User: What surface of the target does this antibody Fv cover? The target is the protein with UniProt accession P04169.

Target sequence: GLPDGVEDLPKAEDDHAHDYVNDAADTDHARFQEGQLCENCQFWVDYVNGWGYCQHPDFTDVLVRGEGWCSVYAPA

Starting design: VH: QVQLVQSGAEVKKPGASVKVSCKASGYTFTSYAMNWVRQAPGQGLEWIGWINPSNDRTKLDQKFKDRVTITVDKSTSTAYMELSSLRSEDTAVYYCARESWDFWSGYDYFDYWGQGTLVTVSS VL: EIVLTQSPATLSLSPGERATLSCRASQSVDRTGYSYMNWFQQKPGQPPKLLIHGASNKATGVPSRFSGSGSGTDFTLTISSLEPEDFAVYFCQQYYKYPYTFGGGTKVEIK

Predicted complex (target, then binder):
């Protein structure tokens, strides 16, 4: 679920952690597969306006973009 | 068991091409990128590039861009690396290596390697 | 491209001694607190074998005498007490940016 204080989290920049990109189309990572997005990742918790909370420990300090991707992607 | 089994040694003349195969077993072939790395005799390792079998995307070291083609055959779980316009300095052992990762950290690494294929280029 | 310089080129030691191997990158290989540096062992006639990923994380089955440390541009592989099977060549490898590159290797030899 969403943590307390989620409304105060900054939006992630590209390269925040784990080769994160706000737009999956921008990745050149070897493991990327078409259709993988933060919003269909097992760590995704929907928040607002296309931003979500990623439950992976290295993303607990930011909001991530639903259309984004990172190298720790795991399907739901 | 993960296994990567490569094709046998090749002897080629300058200007020829060589195509090395790497047959994978023991895992879901399309879930892991396959890398090619070479090692000239007595020398260090040189990365050539990778292919993602799920979408055929590749990334190559620029020095090989015009001479290397990396492909896969998903039906046989086999990766191929073809090097054209061979020169004597292309004499090396060519390895395929699977790129895996640690789930939590996202670190990537080559966890399984083929046995290597010696390509000798001589006139 | 990122050049990895390993030193020394050759390290002559006896079983039971401590080996310290250095890898220096021409630019930082860190992003957000993560180091994109791996270490491999290679014995004659064999492919490389992964020892350490992410600068300090031992791969499965790697003996406890192996450890990695460092960050940024300076990385170290340590073998706390050399065993006969540890006499081999060791390579560092970065994947921070393309092309992936390897160091020139440190040969650990008996003597």
């Amino acid at each position: 679920g969403l943590p307390d204080g989620v409304e105060d989290l900054p939006k992630a920049e590209d390269d925040h952690a784990h080769d994160y990109v706000n737009d999956a189309a921008d990745t050149d990572h070897a493991r990327f597969q078409e259709g993988q997005l933060c919003e269909n990742c097992q760590f995704w918790v929907d928040y607002v306006n296309g931003w979500g909370y990623c439950q992976h420990p290295d993303f607990t300090d930011v909001l991530v973009r639903g259309e984004g991707w990172c190298s720790v992607y795991a399907p739901a | 068991q993960v296994q990567l089994v490569q094709s046998g040694a090749e002897v080629k003349k300058p200007g020829a091409s060589v195509k090395v195969s790497c047959k994978a077993s023991g895992y879901t072939f399309t879930s892991y990128a396959m890398n090619w790395v070479r090692q000239a005799p007595g020398q260090g390792l040189e990365w050539i590039g990778w292919i993602n079998p799920s979408n055929d995307r590749t990334k190559l070291d620029q020095k090989f861009k015009d001479r290397v083609t990396i492909t896969v055959d998903k039906s046989t779980s086999t990766a191929y690396m073809e090097l054209s316009s061979l020169r004597s300095e292309d004499t090396a052992v060519y390895y395929c290596a699977r790129e895996s990762w640690d789930f939590w950290s996202g670190y990537d690494y080559f966890d399984y390697w083929g046995q290597g294929t010696l390509v000798t280029v001589s006139s | 491209e990122i050049v990895l310089t390993q030193s020394p080129a050759t390290l002559s030691l006896s079983p039971g001694e401590r080996a310290t191997l250095s890898c220096r990158a021409s630019q930082s290989v860190d992003r957000t607190g993560y180091s994109y540096m791996n270490w491999f062992q290679q014995k004659p006639g064999q492919p490389p074998k992964l020892l350490i990923h992410g600068a300090s994380n031992k791969a499965t089955g790697v003996p406890s005498r192996f450890s990695g440390s460092g960050s940024g541009t300076d990385f170290t592989l340590t073998i706390s007490s050399l065993e006969p099977e540890d006499f081999a060549v060791y390579f560092c490898q970065q994947y921070y940016k393309y092309p992936y590159t390897f160091g020139g290797g440190t040969k650990v030899e008996i003597k």

Model: The site is a patch of loops mixing acidic, polar and aromatic side chains, though the starting design has no reliable placement on it. All structures and binding effects here are computed predictions, and experiments might show otherwise. HC and LC mark the binder's heavy and light chains, each numbered sequentially.

User: Suppose the first trial has tyrosine in place of HC Asn52, isoleucine in place of HC Lys59, phenylalanine in place of HC Trp104 and asparagine in place of LC Tyr34. Would this be a poorer binder?

Model: Yes, it is predicted to be poorer. Neither design settles into a dependable pose, so contacts cannot explain why. The starting design remains the running best.

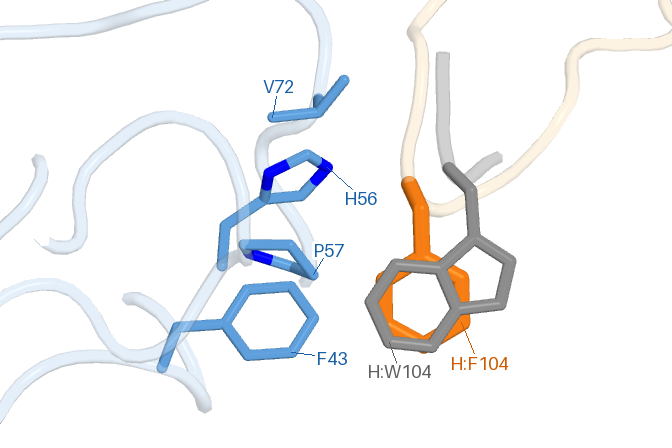
Phenylalanine (orange) in place of HC Trp104 (gray), with target Phe43, His56, Pro57 and Val72 (blue). Throughout, dashed lines are the polar contacts of just the one model drawn; the description keeps to bonds found in a majority of the models.

User: Are asparagine in place of HC Ser54, serine in place of HC Asn55, glycine in place of HC Asp56 and tyrosine in place of HC Phe103 tolerated without loss of affinity?

Model: Yes, and predicted affinity even improves, making this the running best. A defined pose now emerges. In CDR-H2, HC Asn54 hydrogen-bonds to target Gln33, HC Ser55 grazes target Gln33 and Glu34, and HC Gly56 makes no lasting contact. In CDR-H3, HC Tyr103 rests against target Phe43 and Ala74. Pairing amides and packing rings both make chemical sense, but no single change can take the credit.

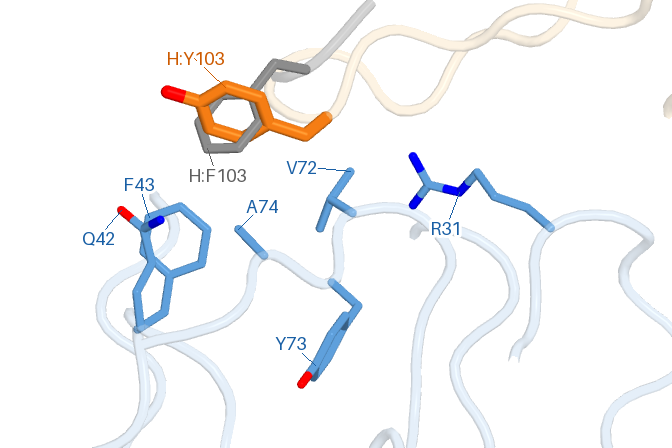
Tyrosine in place of HC Phe103, with target Phe43, Tyr73 and Ala74.

User: If a variant had lysine in place of LC Arg31, serine in place of LC Thr32 and glutamate in place of LC Ala59, would it lose grip?

Model: Yes, its modelled grip loosens, so the changes are dropped. In CDR-L1, the salt bridge from LC position 31 moves from target Asp19 to Asp15. LC Thr32 lies against target Ala17, whereas serine only brushes target His16. LC position 59 stays off the target. Elsewhere, HC Tyr103 gains contacts, but LC Tyr98 loses its hold on target Asp28, which may outweigh them.

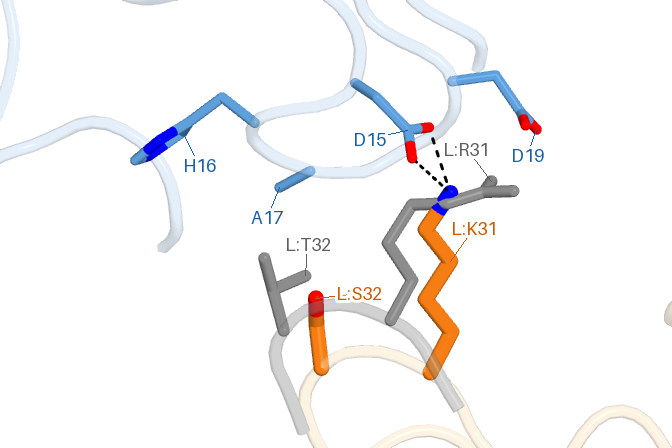
Lysine in place of LC Arg31 and serine in place of LC Thr32, with target Asp15, His16, Ala17 and Asp19.

User: Tell me whether lysine in place of LC Arg31, with histidine in place of LC Asn38, affects binding.

Model: It doesn't appear to in the predictions, and the running best stands. The lysine keeps arginine's salt bridge to target Asp19 and also reaches Asp15, while LC Tyr98 stops packing against target Asp28. LC position 38 makes no stable contact either way. These aspartates seem to accept either positive side chain.

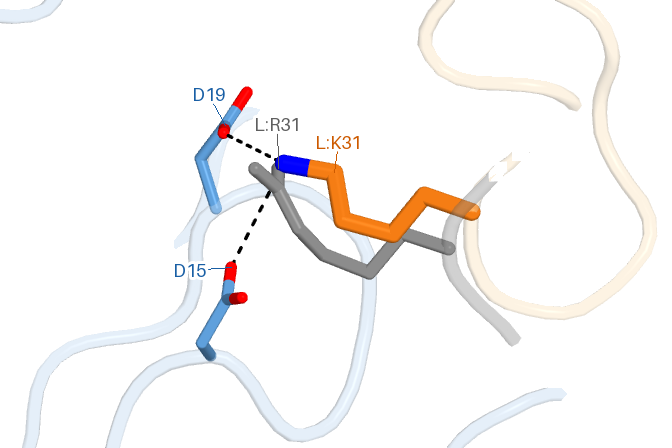
Lysine in place of LC Arg31, with target Asp15 and Asp19.

User: How would asparagine in place of HC Ser31, phenylalanine in place of HC Tyr103 and serine in place of LC Asp30 change the interaction?

Model: They are expected to strengthen it, and this becomes the running best. HC Phe103 covers target Phe43 and Ala74 as tyrosine does, suggesting the hydroxyl is unnecessary. The backbone of HC Gly106 gains a hydrogen bond to target Arg31. The other changed positions do not engage the target before or after.

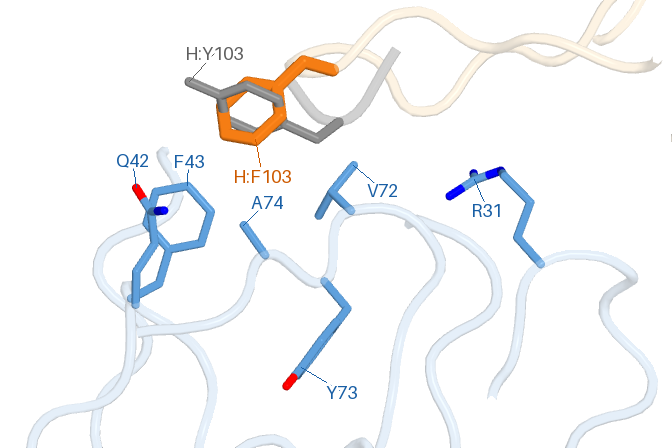
Phenylalanine in place of HC Tyr103, with target Arg31, Phe43 and Ala74.

User: Suppose serine were back in place of HC Asn31, and aspartate in place of LC Ser30. Would the binder become poorer?

Model: No, it is predicted to be about as good, so the running best is kept. Neither position holds the target, although LC Thr32 picks up packing against target Ala17. Since undoing both costs nothing evident, HC Phe103 probably accounts for the previous gain.

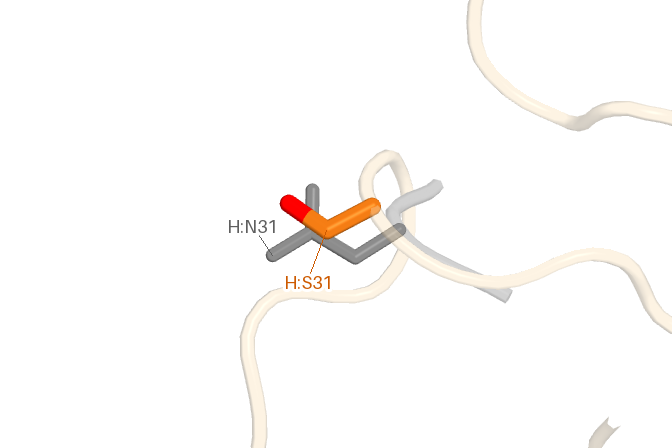
Serine in place of HC Asn31, with no target residue close enough to draw.

User: Are phenylalanine in place of HC Trp50, asparagine in place of HC Ser55, leucine in place of HC Glu99 and valine in place of HC Phe103 tolerated?

Model: No, much predicted affinity is lost, and the set is discarded. The variant has no trustworthy pose. In the running best, HC Trp50 lies against target His29 and Ala30, and HC Phe103 against target Phe43 and Ala74, while HC Ser55 and Glu99 only skim the surface. Shrinking the aromatic side chains plausibly removes useful packing, though no change is isolated.

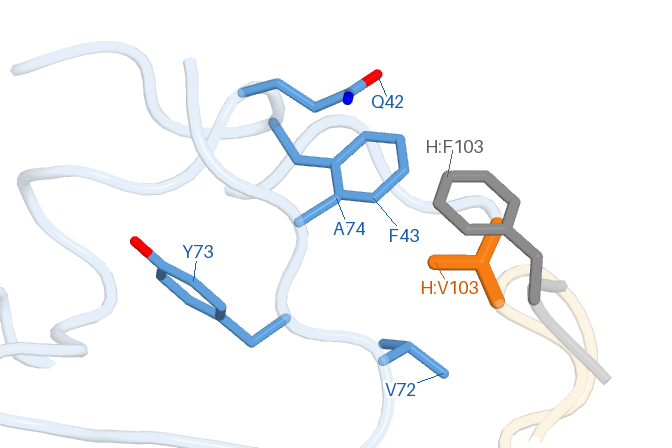
Valine in place of HC Phe103, with target Phe43, Val72 and Ala74.

User: With serine in place of HC Asn31, asparagine in place of HC Gly106 and serine in place of LC Thr32, would the binder lose grip?

Model: Yes, its computed grip loosens greatly, so the running best stays. No clear pose remains. Beforehand, HC Asn31 is off the target, LC Thr32 grazes target His16 and Ala17, and the HC Gly106 backbone bonds to target Arg31. Glycine may allow a turn or close approach that asparagine hinders, but that is an inference.

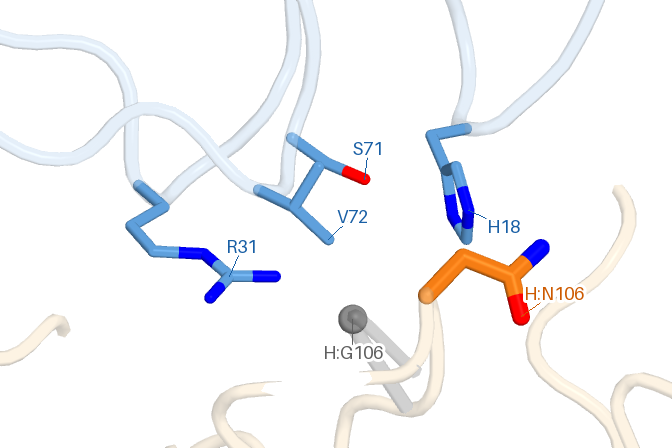
Asparagine in place of HC Gly106, with target His18, Arg31, Ser71 and Val72.

User: Tell me whether binding is affected by tyrosine in place of HC Asn54, leucine in place of HC Arg57, arginine in place of HC Lys59 and arginine in place of LC Tyr98.

Model: It seems so: predicted binding weakens sharply, and nothing is kept. The variant cannot be placed reliably. In the running best, HC Asn54 bonds to target Gln33, and HC Arg57 to the backbone of target His29, Ala30 and Phe32. HC Lys59 and LC Tyr98 both hold target Asp28. Leucine's side chain cannot donate hydrogen bonds, one of several ways this polar network could fail.

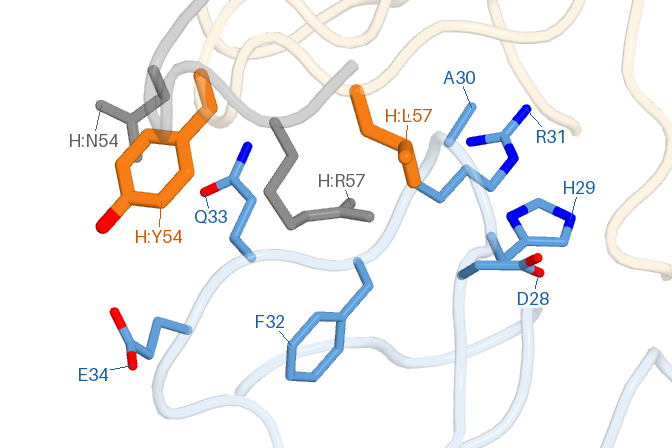
Leucine in place of HC Arg57 and tyrosine in place of HC Asn54, with target His29, Ala30, Phe32 and Gln33.

User: How would the interaction change with lysine in place of LC Arg31, serine in place of LC Thr32, leucine in place of LC Lys58, glutamate in place of LC Ala59 and arginine in place of LC Tyr95?

Model: It is predicted to strengthen, and all five enter the running best. LC Lys31 keeps arginine's salt bridge to target Asp15, and LC Ser32 turns a glancing touch into a hydrogen bond to the backbone of target His16. The other three positions stay off the target, and HC Gly106 loses its bond to target Arg31. The serine's bond may help, yet three of these changes fare worse together in the third trial, so context evidently matters.

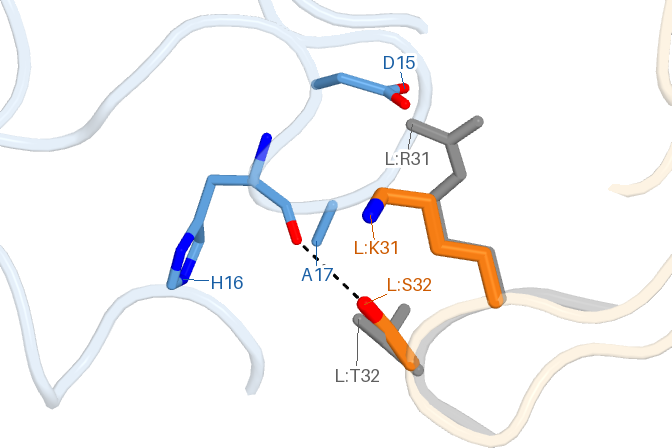
Lysine in place of LC Arg31 and serine in place of LC Thr32, with target Asp15, His16 and Ala17.

User: Suppose we have serine in place of HC Asn31, and phenylalanine in place of both HC Tyr107 and LC Tyr100. Is the binder poorer?

Model: No, it is modelled as about equally good, and the running best is unchanged. None of these positions contacts the target consistently, before or after, so both hydroxyls look dispensable.

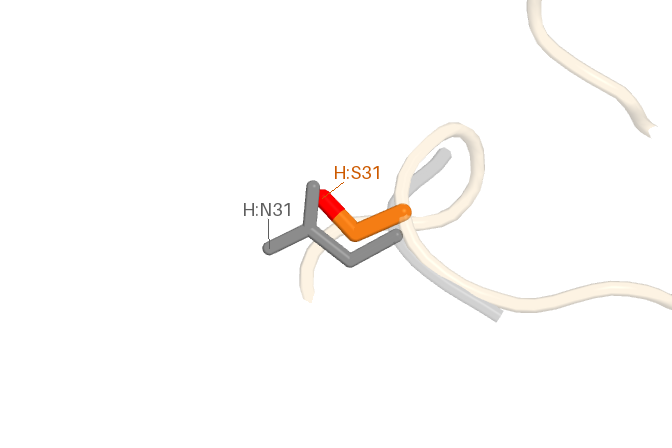
Serine in place of HC Asn31, with no target residue near enough to show.

User: Are tyrosine in place of HC Asn54 and lysine in place of HC Trp104 tolerated without loss of affinity?

Model: No, computed affinity falls steeply, and neither is adopted. The tyrosine still touches target Gln33 but loses asparagine's hydrogen bond. The lysine keeps the backbone bond to target His56 but gives up tryptophan's packing against target Phe43, His56 and Pro57. HC Asn52 and Phe103 also lose contacts, and HC Asp108 approaches the like-charged target Asp19. A flexible, charged chain is probably a poor substitute for a broad ring, though either change could contribute.

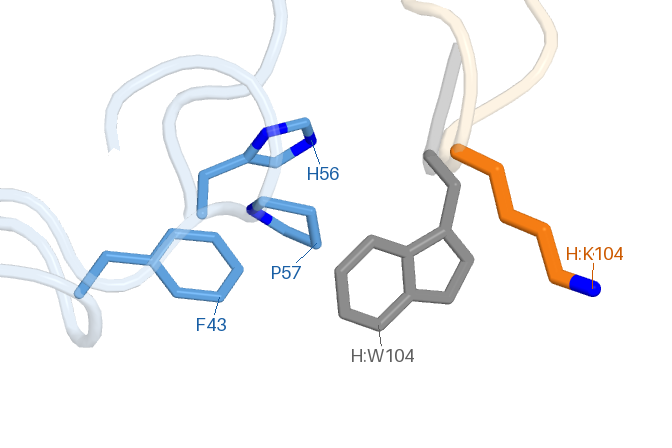
Lysine in place of HC Trp104, with target Phe43, His56 and Pro57.

User: If a variant had just serine in place of HC Asn31 and phenylalanine in place of LC Tyr100, would it lose grip?

Model: No, its expected grip stays about the same, so the running best holds. Neither the old nor the new side chains engage the target, consistent with the eleventh trial.

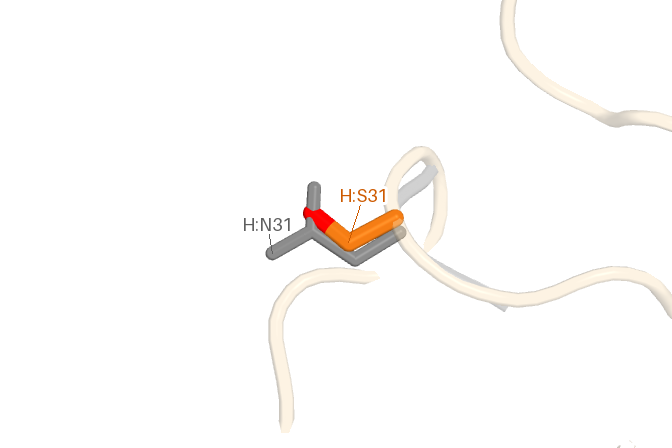
Serine in place of HC Asn31, with no target residue within drawing range.

User: Tell me whether serine in place of HC Asn31, with alanine in place of HC Tyr109, affects binding.

Model: It seems to: predicted binding weakens greatly, and the pair is rejected. Neither position contacts the target steadily, but the interface shifts. Despite some new contacts, HC Arg57 loses packing against target Phe32, HC Trp104 against target His56, and LC Lys31 loses its salt bridge to target Asp15. The serine appears in several neutral variants, so alanine is the likelier cause. Perhaps HC Tyr109 braces CDR-H3.

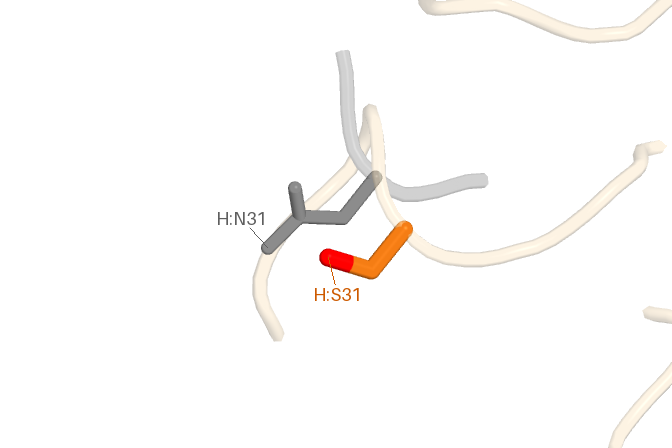
Serine in place of HC Asn31, with no target residue close enough to appear.

User: Which design is best overall, and what does this target want from a binder?

Model: The tenth trial's design is best, predicted to bind far better than the start, with moderate confidence in its interface. It carries the changes to HC Asn31, Asn54, Ser55 and Gly56, and to LC Ser30, Lys31, Ser32, Leu58, Glu59 and Arg95.

Final design: VH: QVQLVQSGAEVKKPGASVKVSCKASGYTFTNYAMNWVRQAPGQGLEWIGWINPNSGRTKLDQKFKDRVTITVDKSTSTAYMELSSLRSEDTAVYYCARESWDFWSGYDYFDYWGQGTLVTVSS VL: EIVLTQSPATLSLSPGERATLSCRASQSVSKSGYSYMNWFQQKPGQPPKLLIHGASNLETGVPSRFSGSGSGTDFTLTISSLEPEDFAVYFCQQRYKYPYTFGGGTKVEIK

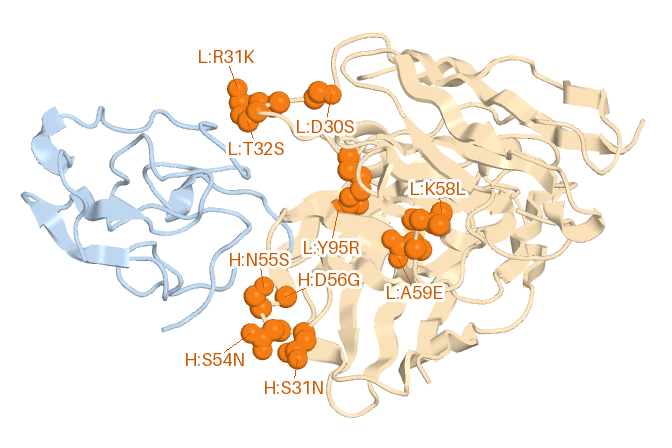
The final complex, with the target pale blue, the binder pale orange and side chains that differ from the start as orange spheres.

The predictions favor aromatic packing: HC Phe103 and Trp104 around target Phe43, HC Trp50 on target His29 and Ala30, HC Trp101 on target Arg31, and LC Tyr34 on target His18 and Asp58.

They also favor hydrogen bonding, from the small amides of HC Asn52 and Asn54 to target Gln33, and from HC Arg57, LC Ser32 and LC Tyr98 to the target's backbone. Charges are best matched, with HC Lys59 at target Asp28, HC Asp108 at target Arg31, and a positive LC residue 31 at target Asp15.

Although most evidence comes from combined changes, the predictions argue against shrinking the contacting aromatics, disrupting the polar network of CDR-H2, enlarging HC Gly106 or stripping the ring from HC Tyr109, which seems to matter without holding the target itself.